# Side-chain changes in a minibinder against a ribosomal protein/NADH dehydrogenase domain

The starting design was an 88-residue minibinder that laid one of its strands alongside a strand of its target, a eukaryotic ribosomal protein/NADH dehydrogenase domain-containing protein. Every structure and binding outcome here came from prediction, and none from measurement.

Target sequence: MASKLALNAAVSELRFVLCQSSPSSAGTREFVSKSYEAIKKANPRLPVLIREAAGAEPSLFVRTAPQGVEKRLSLANLNAADVKKALESLAK

Starting binder: GEEEEKERELEAFLLNVFEQYLVKSPKKRRKLRRFFREAAKDPDVTFGLFPLESGKEIPKAIIKNAESPEAHELVDRASAVLYEEDDQ

The two are predicted to dock like this:
């Protein structure tokens, strides 16, 4: 039952922004490395974009279809398990 | 040279984009190539592959200066082509 990785159908894009070297992004990088394939398997048509930006605070941007509004969740200093929880909060 | 290597890297990125985002339309593929190639002209913007634990690679955008809103905007514009509807 990996249903928490199947996101609400209104979600039209996920975008992970991270720094390739900073400690604050380490959990995000680990989460993406380990979990991207599971996210795509659960959401095969959902674009899941990866952007590395030197010095960036790690963030997850979420776009939703009815309004087209983009929301930003800070991932700074979260470990991989907490990044997973942040993503799972979007399953509703 | 280096220009040929950059072109090969961009092509590898684009082929991965087509696979990961299920882009089958030749017209949409051409538009994606055009937009990402334009974005790559900015010296702060490059494109590469992010390695997964499985050994598979997925597309990533790379911005050298996180404080450049212009670089982020260029990548956003190219990425937005992914959300355009194909001919049904």
């Amino acid at each position: 039952m990996a249903s928490k990785l199947a996101l609400n159908a209104a979600v039209s894009e996920l975008r992970f922004v991270l720094c390739q070297s900073s400690p604050s992004s380490a959990g995000t990088r680990e989460f993406v490395s380990k979990s991207y394939e599971a996210i795509k398997k659960a959401n095969p048509r959902l674009p899941v974009l990866i952007r590395e930006a030197a010095g960036a605070e790690p963030s997850l941007f979420v776009r939703t279809a009815p309004q087209g509004v983009e929301k930003r969740l800070s991932l700074a200093n979260l470990n991989a398990a907490d990044v997973k929880k942040a993503l799972e909060s979007l399953a509703k | 040279g280096e220009e040929e290597e950059k072109e090969r890297e961009l092509e590898a990125f684009l082929l991965n984009v087509f696979e990961q985002y299920l882009v089958k339309s030749p017209k949409k593929r051409r538009k994606l190539r055009r937009f990402f190639r334009e974005a790559a002209k900015d010296p702060d913007v490059t494109f590469g592959l992010f390695p997964l634990e499985s050994g598979k690679e997925i597309p990533k955008a790379i911005i050298k200066n996180a404080e450049s809103p212009e670089a982020h905007e260029l990548v956003d514009r190219a990425s937005a082509v992914l959300y355009e509807e194909d001919d049904q």

In the binder's second strand and the following loop, Ala61, Ile63 and Ala66 made backbone hydrogen bonds with target Ile50, Glu52 and Ala54. Binder Phe50, Leu52 and Ile58 covered the neighboring target helix around Ser33 and Tyr36, while binder loop residues Glu53 and Ser54 hydrogen-bonded to it.

From the binder's first helix, Gln20 reached target Tyr36, and Tyr21 lay against target Pro47 and Leu49. Its third helix placed His72, Val75 and Asp76 around target Arg51, and Tyr83 beside target Glu13.

## Proline 59 to isoleucine

This change was expected to reduce affinity sharply. Binder Pro59, in the second strand, had only grazed target Ile50, yet the variant could not be placed reliably on the target. So slight a contact did not explain the loss, although proline's rigid ring may have helped shape the strand.

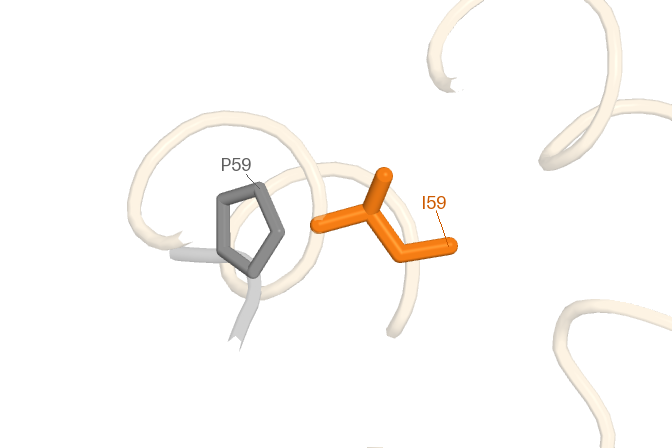
Proline 59 to isoleucine is overlaid on the earlier pose, with the old side chain gray, the new one orange, and no target residue (blue in other close-ups) near enough to draw. Each close-up shows one of several predicted models, with close polar atoms joined by dashes; the text counts only contacts that most of the models share.

## Tyrosine 21 to leucine, glutamate 53 to alanine and alanine 61 to leucine

The calculation strongly disfavored this variant. Binder Leu21 still touched target Pro47, but lost tyrosine's packing on target Leu49 and its hydrogen bond to the backbone of target Val48. Binder Ala53 and Leu61 kept their backbone bonds, and Leu61 now touched target Arg51, which lost its salt bridge to binder Asp76. Other contacts shifted too, and no single change could be blamed.

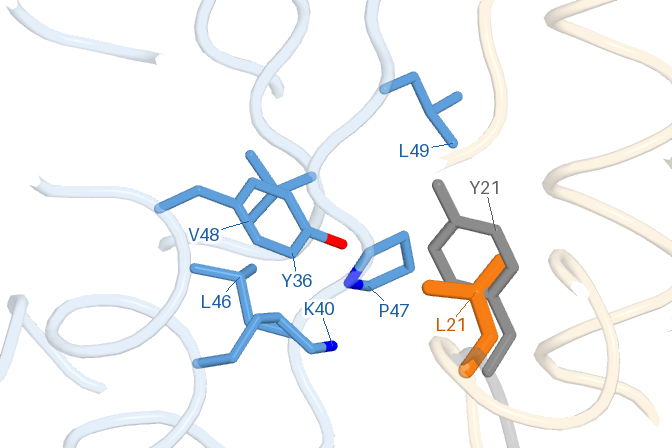
Tyrosine 21 to leucine is shown with target Tyr36, Pro47, Val48 and Leu49.

## Tyrosine 21 to glutamate, glutamate 53 to lysine and tyrosine 83 to arginine

By the model, this variant was far less likely to bind. Binder Glu21 lost the tyrosine's contacts, Lys53 had no stable partner, and Arg83 sat near the like charge of target Arg63. The binder shifted on the target, and its Phe50 lost contact with target Val32, Ser33 and Ile50. The effects of the three changes could not be separated here.

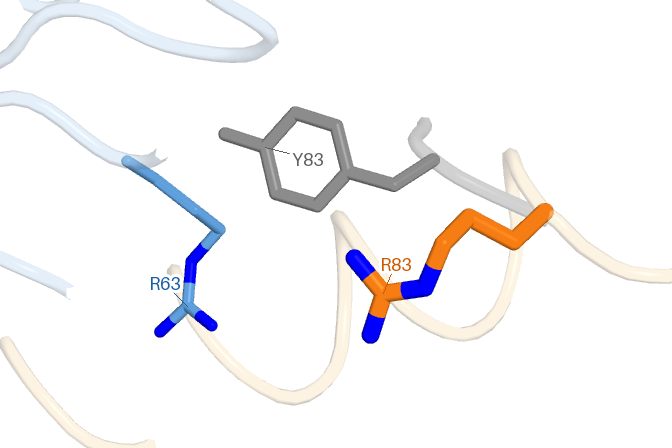
Tyrosine 83 to arginine appears beside target Arg63, with the old binder overlaid on the new pose.

## Alanine 61 to phenylalanine

Phenylalanine at this second-strand position was expected to reduce affinity. The backbone bonds to target Ile50 and Glu52 survived, but the ring found no new packing, and binder Ala66 lost contact with target Ala56. The added bulk may have disturbed the fit while offering nothing in return.

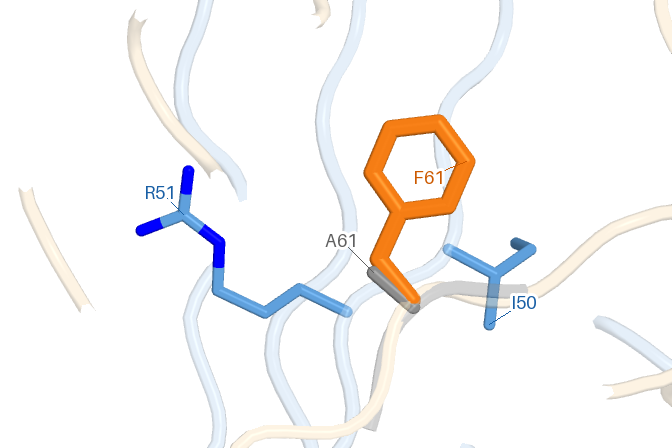
Alanine 61 to phenylalanine is shown with target Ile50 and Arg51.

## Leucine 52 to lysine

This change in the first strand was disfavored by the calculation. Binder Leu52 had rested against target Ser33, Tyr36 and Glu37, whereas lysine made only a hydrogen bond to the backbone of that serine. Neighboring binder Glu53 lost its own bonds to the serine. A flexible, charged side chain was probably a poorer cover for this helix face than leucine.

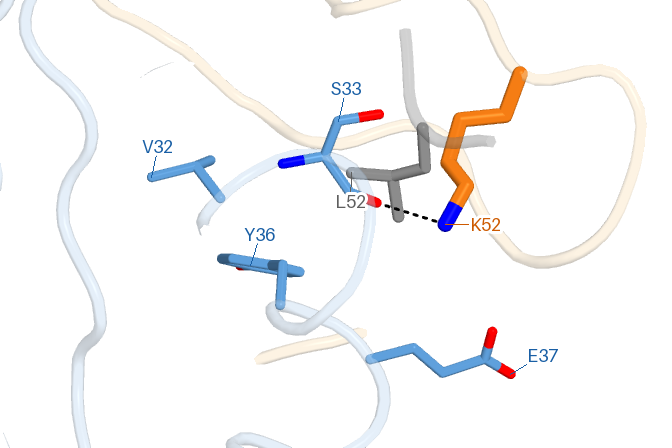
Leucine 52 to lysine is shown with target Val32, Ser33, Tyr36 and Glu37.

## Phenylalanine 50 to threonine, isoleucine 63 to alanine and alanine 66 to proline

Together these changes were expected to reduce affinity greatly. In the binder's first strand, Phe50 had touched target Arg29, Val32, Ser33 and Ile50, and the smaller threonine held none of them. Binder Ala63 gave up packing on target Arg51 and Ala53. Both binder positions 63 and 66 lost their backbone bonds to target Ala54; proline notably has no amide hydrogen to donate. Any of these losses could have contributed.

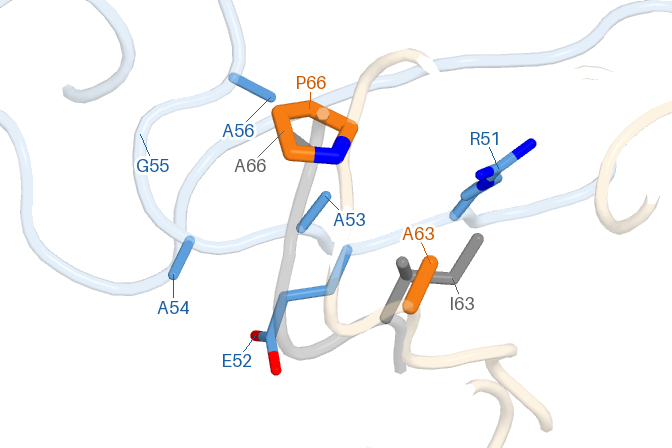
Isoleucine 63 to alanine and alanine 66 to proline appear along target Arg51 through Ala56.

## Isoleucine 58 to phenylalanine

The model made this variant less likely to bind. In the binder's second strand, Phe58 touched target Tyr36 and Ile50 just as isoleucine had, but binder Leu52 lost contact with target Ser33. The larger, flat ring may have crowded its neighbors, suggesting that shape mattered here as well as hydrophobicity.

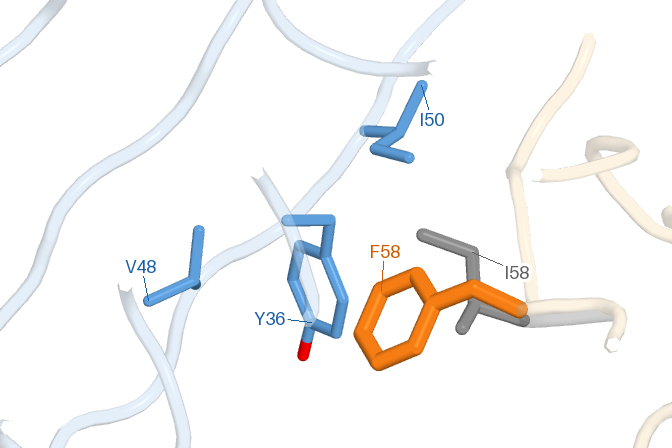
Isoleucine 58 to phenylalanine is shown with target Tyr36, Val48 and Ile50.

## Lysine 56 to arginine

Predicted affinity was essentially unchanged. Binder Lys56, in the second strand, had only brushed target Glu37. Arginine formed a salt bridge with it, and binder Gln20 gained packing on target Tyr36. Surface salt bridges often repay little more than the cost of displacing water, which may have applied here. The starting design remained the best design so far.

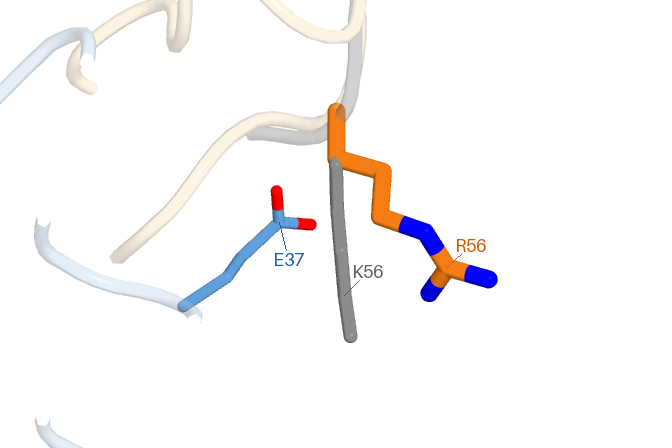
Lysine 56 to arginine appears beside target Glu37.

## Tyrosine 21 to phenylalanine, glutamate 53 to glutamine and alanine 61 to glutamate

This combination was heavily disfavored by the calculation. No dependable complex emerged, so the new contacts were unknown. Binder Phe21 lacked the hydroxyl that probably bonded to target Val48, and Glu61 added a charge to the pairing strand, but neither was isolated as the cause.

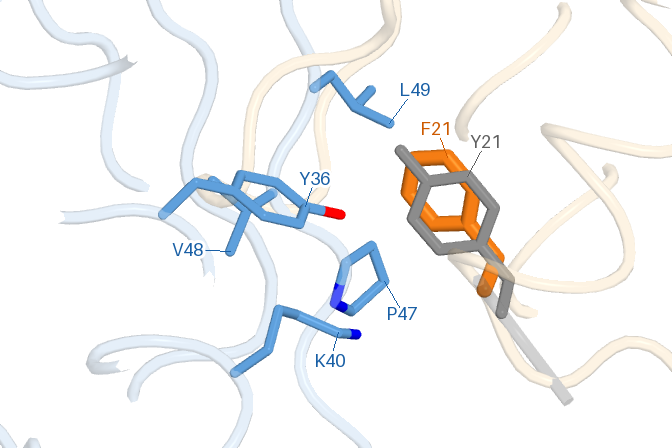
Tyrosine 21 to phenylalanine is overlaid on the earlier pose near target Pro47, Val48 and Leu49.

## Glutamine 20 to glutamate, lysine 56 to tyrosine and alanine 61 to threonine

This combination was expected to enhance affinity. Binder Glu20 kept the hydrogen bond to target Tyr36 and also packed against it. Binder Tyr56 only skimmed target Glu37, and binder Thr61 preserved the backbone pairing. Farther away, binder Tyr83 switched its hydrogen bond from target Glu13 to target Arg63.

A carboxylate is a good acceptor for a tyrosine hydroxyl, and branched threonine suits strands. Either might have helped, but the gain belonged to the set. All three changes were carried forward in the best design so far.

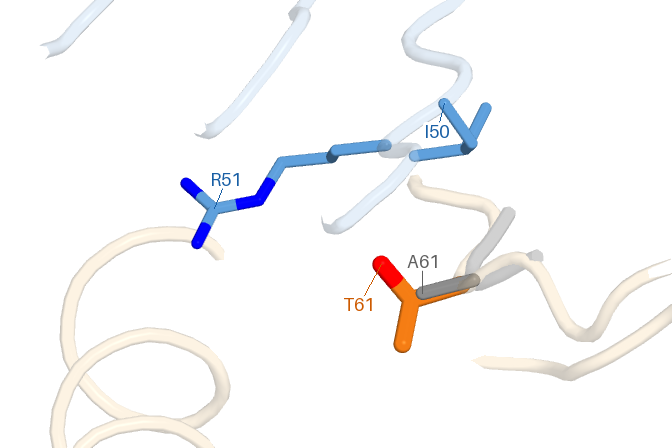
Alanine 61 to threonine is shown with target Ile50 and Arg51.

## Tyrosine 21 to glutamate

Compared with the new best design so far, this variant was much less likely to bind, by the model. Binder Tyr21 had lain across target Pro47, Val48 and Leu49 and bonded to the valine's backbone, whereas glutamate scarcely reached target Arg45. Binder Glu20 also lost its hold on target Tyr36. Made alone, this change supported the view that the tyrosine anchored the first helix on a nonpolar patch ill suited to a charge.

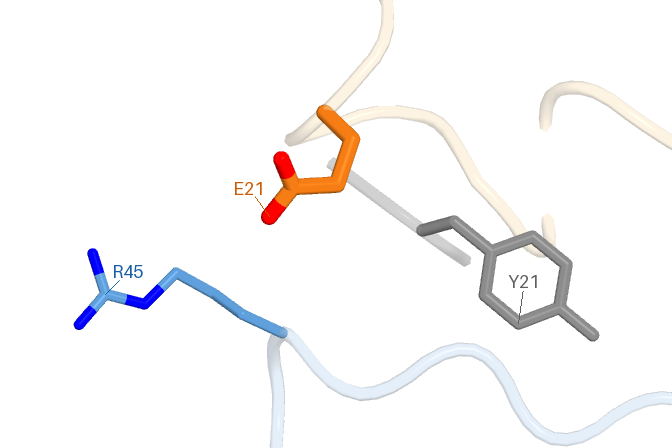
Tyrosine 21 to glutamate appears beside target Arg45, with the old binder overlaid on the new pose.

## Glutamate 20 to valine, isoleucine 63 to arginine and tyrosine 83 to alanine

The calculation disfavored these changes by a wide margin and gave no trustworthy placement. Valine could not replace the side-chain hydrogen bond to target Tyr36. Arginine put a positive charge where isoleucine had touched target Arg51, and alanine removed the ring beside target Glu13 and Arg63. Each was a plausible contributor.

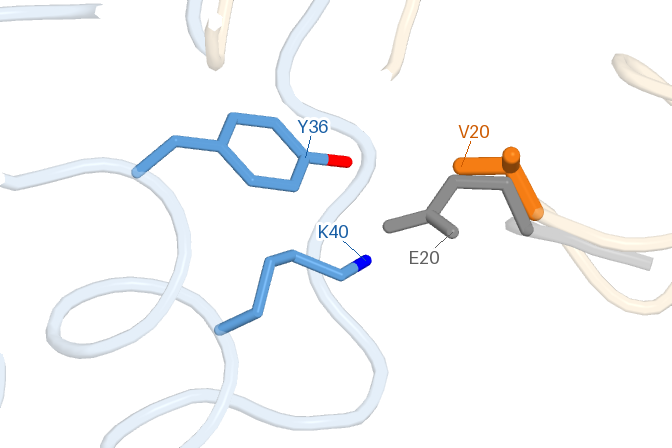
Glutamate 20 to valine is overlaid on the earlier pose near target Tyr36 and Lys40.

## Serine 54 to leucine

This loop change was expected to reduce affinity severely. Binder Ser54 had hydrogen-bonded to target Glu37, and with leucine the binder's position became uncertain. Leucine is bulkier and has no hydroxyl, so the lost bond, crowding of the loop or both may have been responsible.

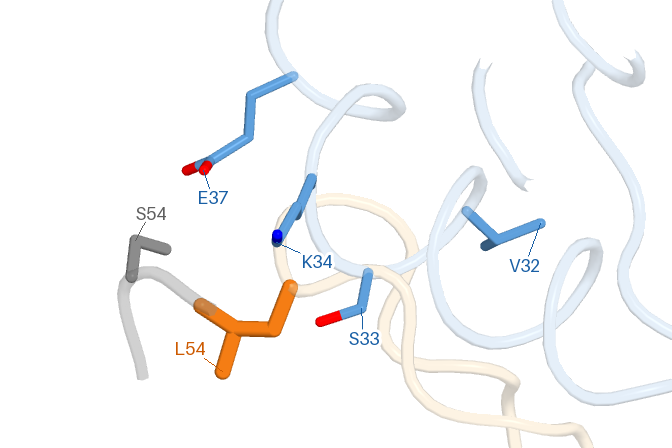
Serine 54 to leucine is overlaid on the earlier pose near target Ser33, Lys34 and Glu37.

## Tyrosine 21 to tryptophan, glutamate 53 to phenylalanine and isoleucine 62 to methionine

Binding was far less likely by the model, which found no convincing arrangement of the two proteins. Binder Glu53 had touched target Ser33 and Lys34, while binder Ile62, in the second strand, had hardly met target Glu52. Tryptophan may have failed to reproduce the fit and hydrogen bond of binder Tyr21, but the accompanying changes left that uncertain.

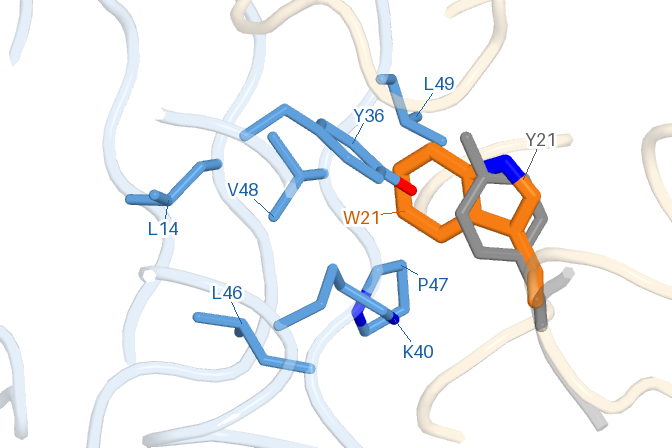
Tyrosine 21 to tryptophan is overlaid on the earlier pose near target Tyr36, Pro47, Val48 and Leu49.

## Leucine 22 to valine, glutamate 53 to valine and lysine 60 to arginine

This variant was disfavored by the calculation. Binder loop position 22 remained at the fringe of target Pro44. Binder Val53 kept its backbone pairing with target Ser33 but traded the other hydrogen bond for packing. In the second strand, binder Arg60 retained the salt bridge to target Glu52 without lysine's packing against it. These small losses may have added up.

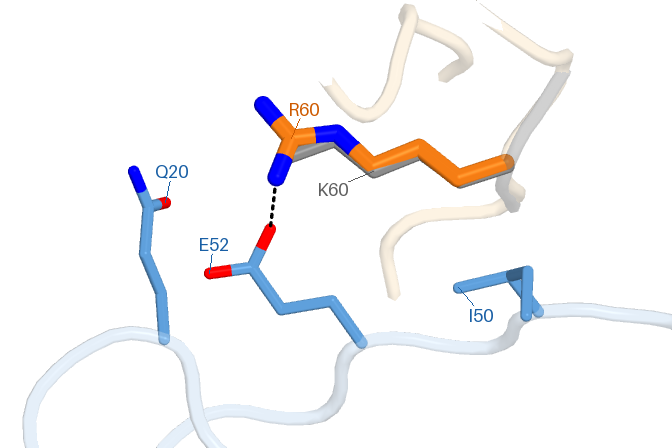
Lysine 60 to arginine is shown with target Gln20, Ile50 and Glu52.

## Tyrosine 83 to arginine

On its own, this change in the third helix was favored by the calculation, and it joined the best design so far. Binder Tyr83 had touched target Glu13 and hydrogen-bonded to target Arg63. Arginine formed a salt bridge with that glutamate and still packed against target Arg63, the attraction apparently outweighing the nearby like charge.

The same change had appeared in a strongly disfavored variant that also put glutamate at binder position 21. That companion change, damaging by itself, may have masked any benefit.

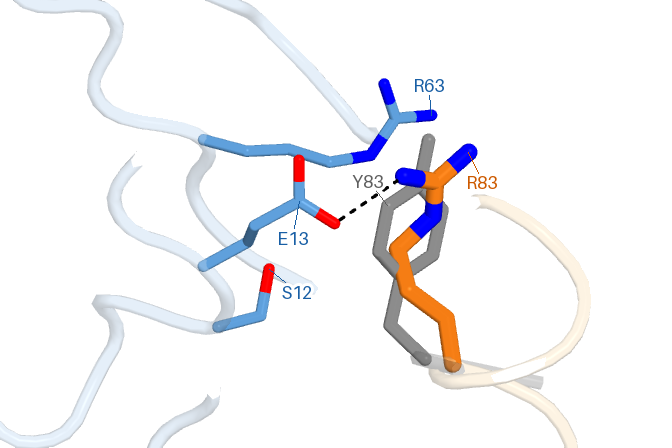
Tyrosine 83 to arginine is shown with target Ser12, Glu13 and Arg63.

## Isoleucine 63 to methionine

Methionine here was expected to reduce affinity and was not kept. It preserved the packing on target Arg51 and Ala53 and the backbone bonds, although binder Phe50 lost contact with target Arg29. The local contacts did not explain the result; branched isoleucine may have steadied the second strand better than flexible methionine.

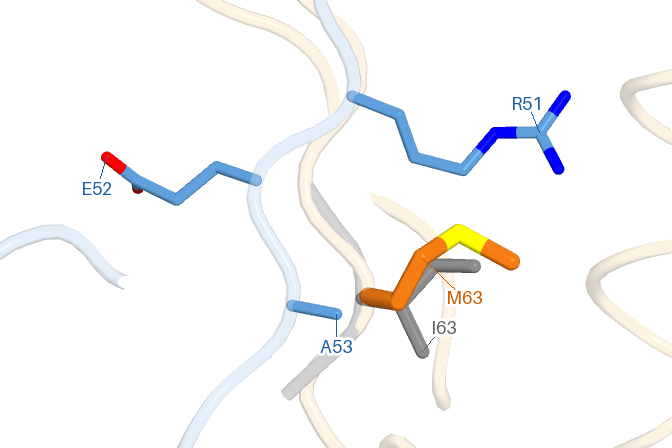
Isoleucine 63 to methionine is shown with target Arg51, Glu52 and Ala53.

## The final design and what the predictions favored

The best design overall carried glutamine 20 to glutamate, lysine 56 to tyrosine, alanine 61 to threonine and tyrosine 83 to arginine. By the model, it was far more likely to bind than the starting design, and its interface was predicted with confidence.

Final binder: GEEEEKERELEAFLLNVFEEYLVKSPKKRRKLRRFFREAAKDPDVTFGLFPLESGYEIPKTIIKNAESPEAHELVDRASAVLREEDDQ

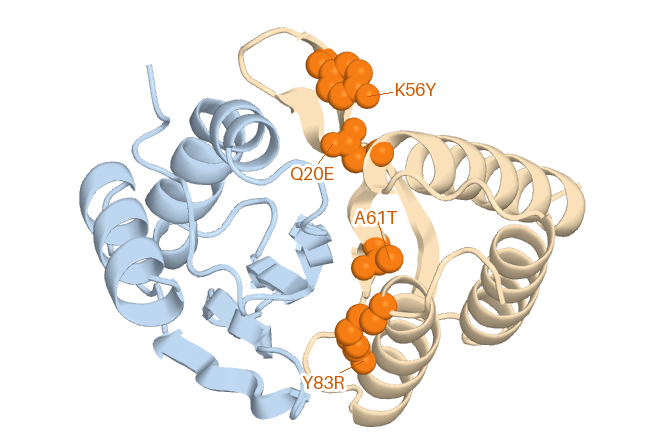
The final complex is shown with the target pale blue, the binder pale orange, and side chains that differ from the start as orange spheres.

The predictions favored a binder strand paired with the target backbone from Ile50 to Ala54, with proline at binder position 59, a compact residue at 61, isoleucine at 63 and alanine at 66. Beside it, they favored hydrophobic cover for the target helix from binder Phe50, Leu52 and Ile58, and a small, polar Ser54 facing target Glu37. Binder Tyr21 supplied both a ring and a hydrogen bond to target Pro47 through Leu49, and every variant that replaced it was strongly disfavored.

Around this core, the favored design matched charges: binder Lys60 with target Glu52, binder Asp76 with target Arg51, and binder Arg83 with target Glu13. It also set binder Glu20 against target Tyr36. An extra salt bridge from binder position 56 brought no predicted gain. The predictions argued against glutamate at binder position 21, lysine at 52, leucine at 54, phenylalanine at 58 or 61, isoleucine at 59 and methionine at 63.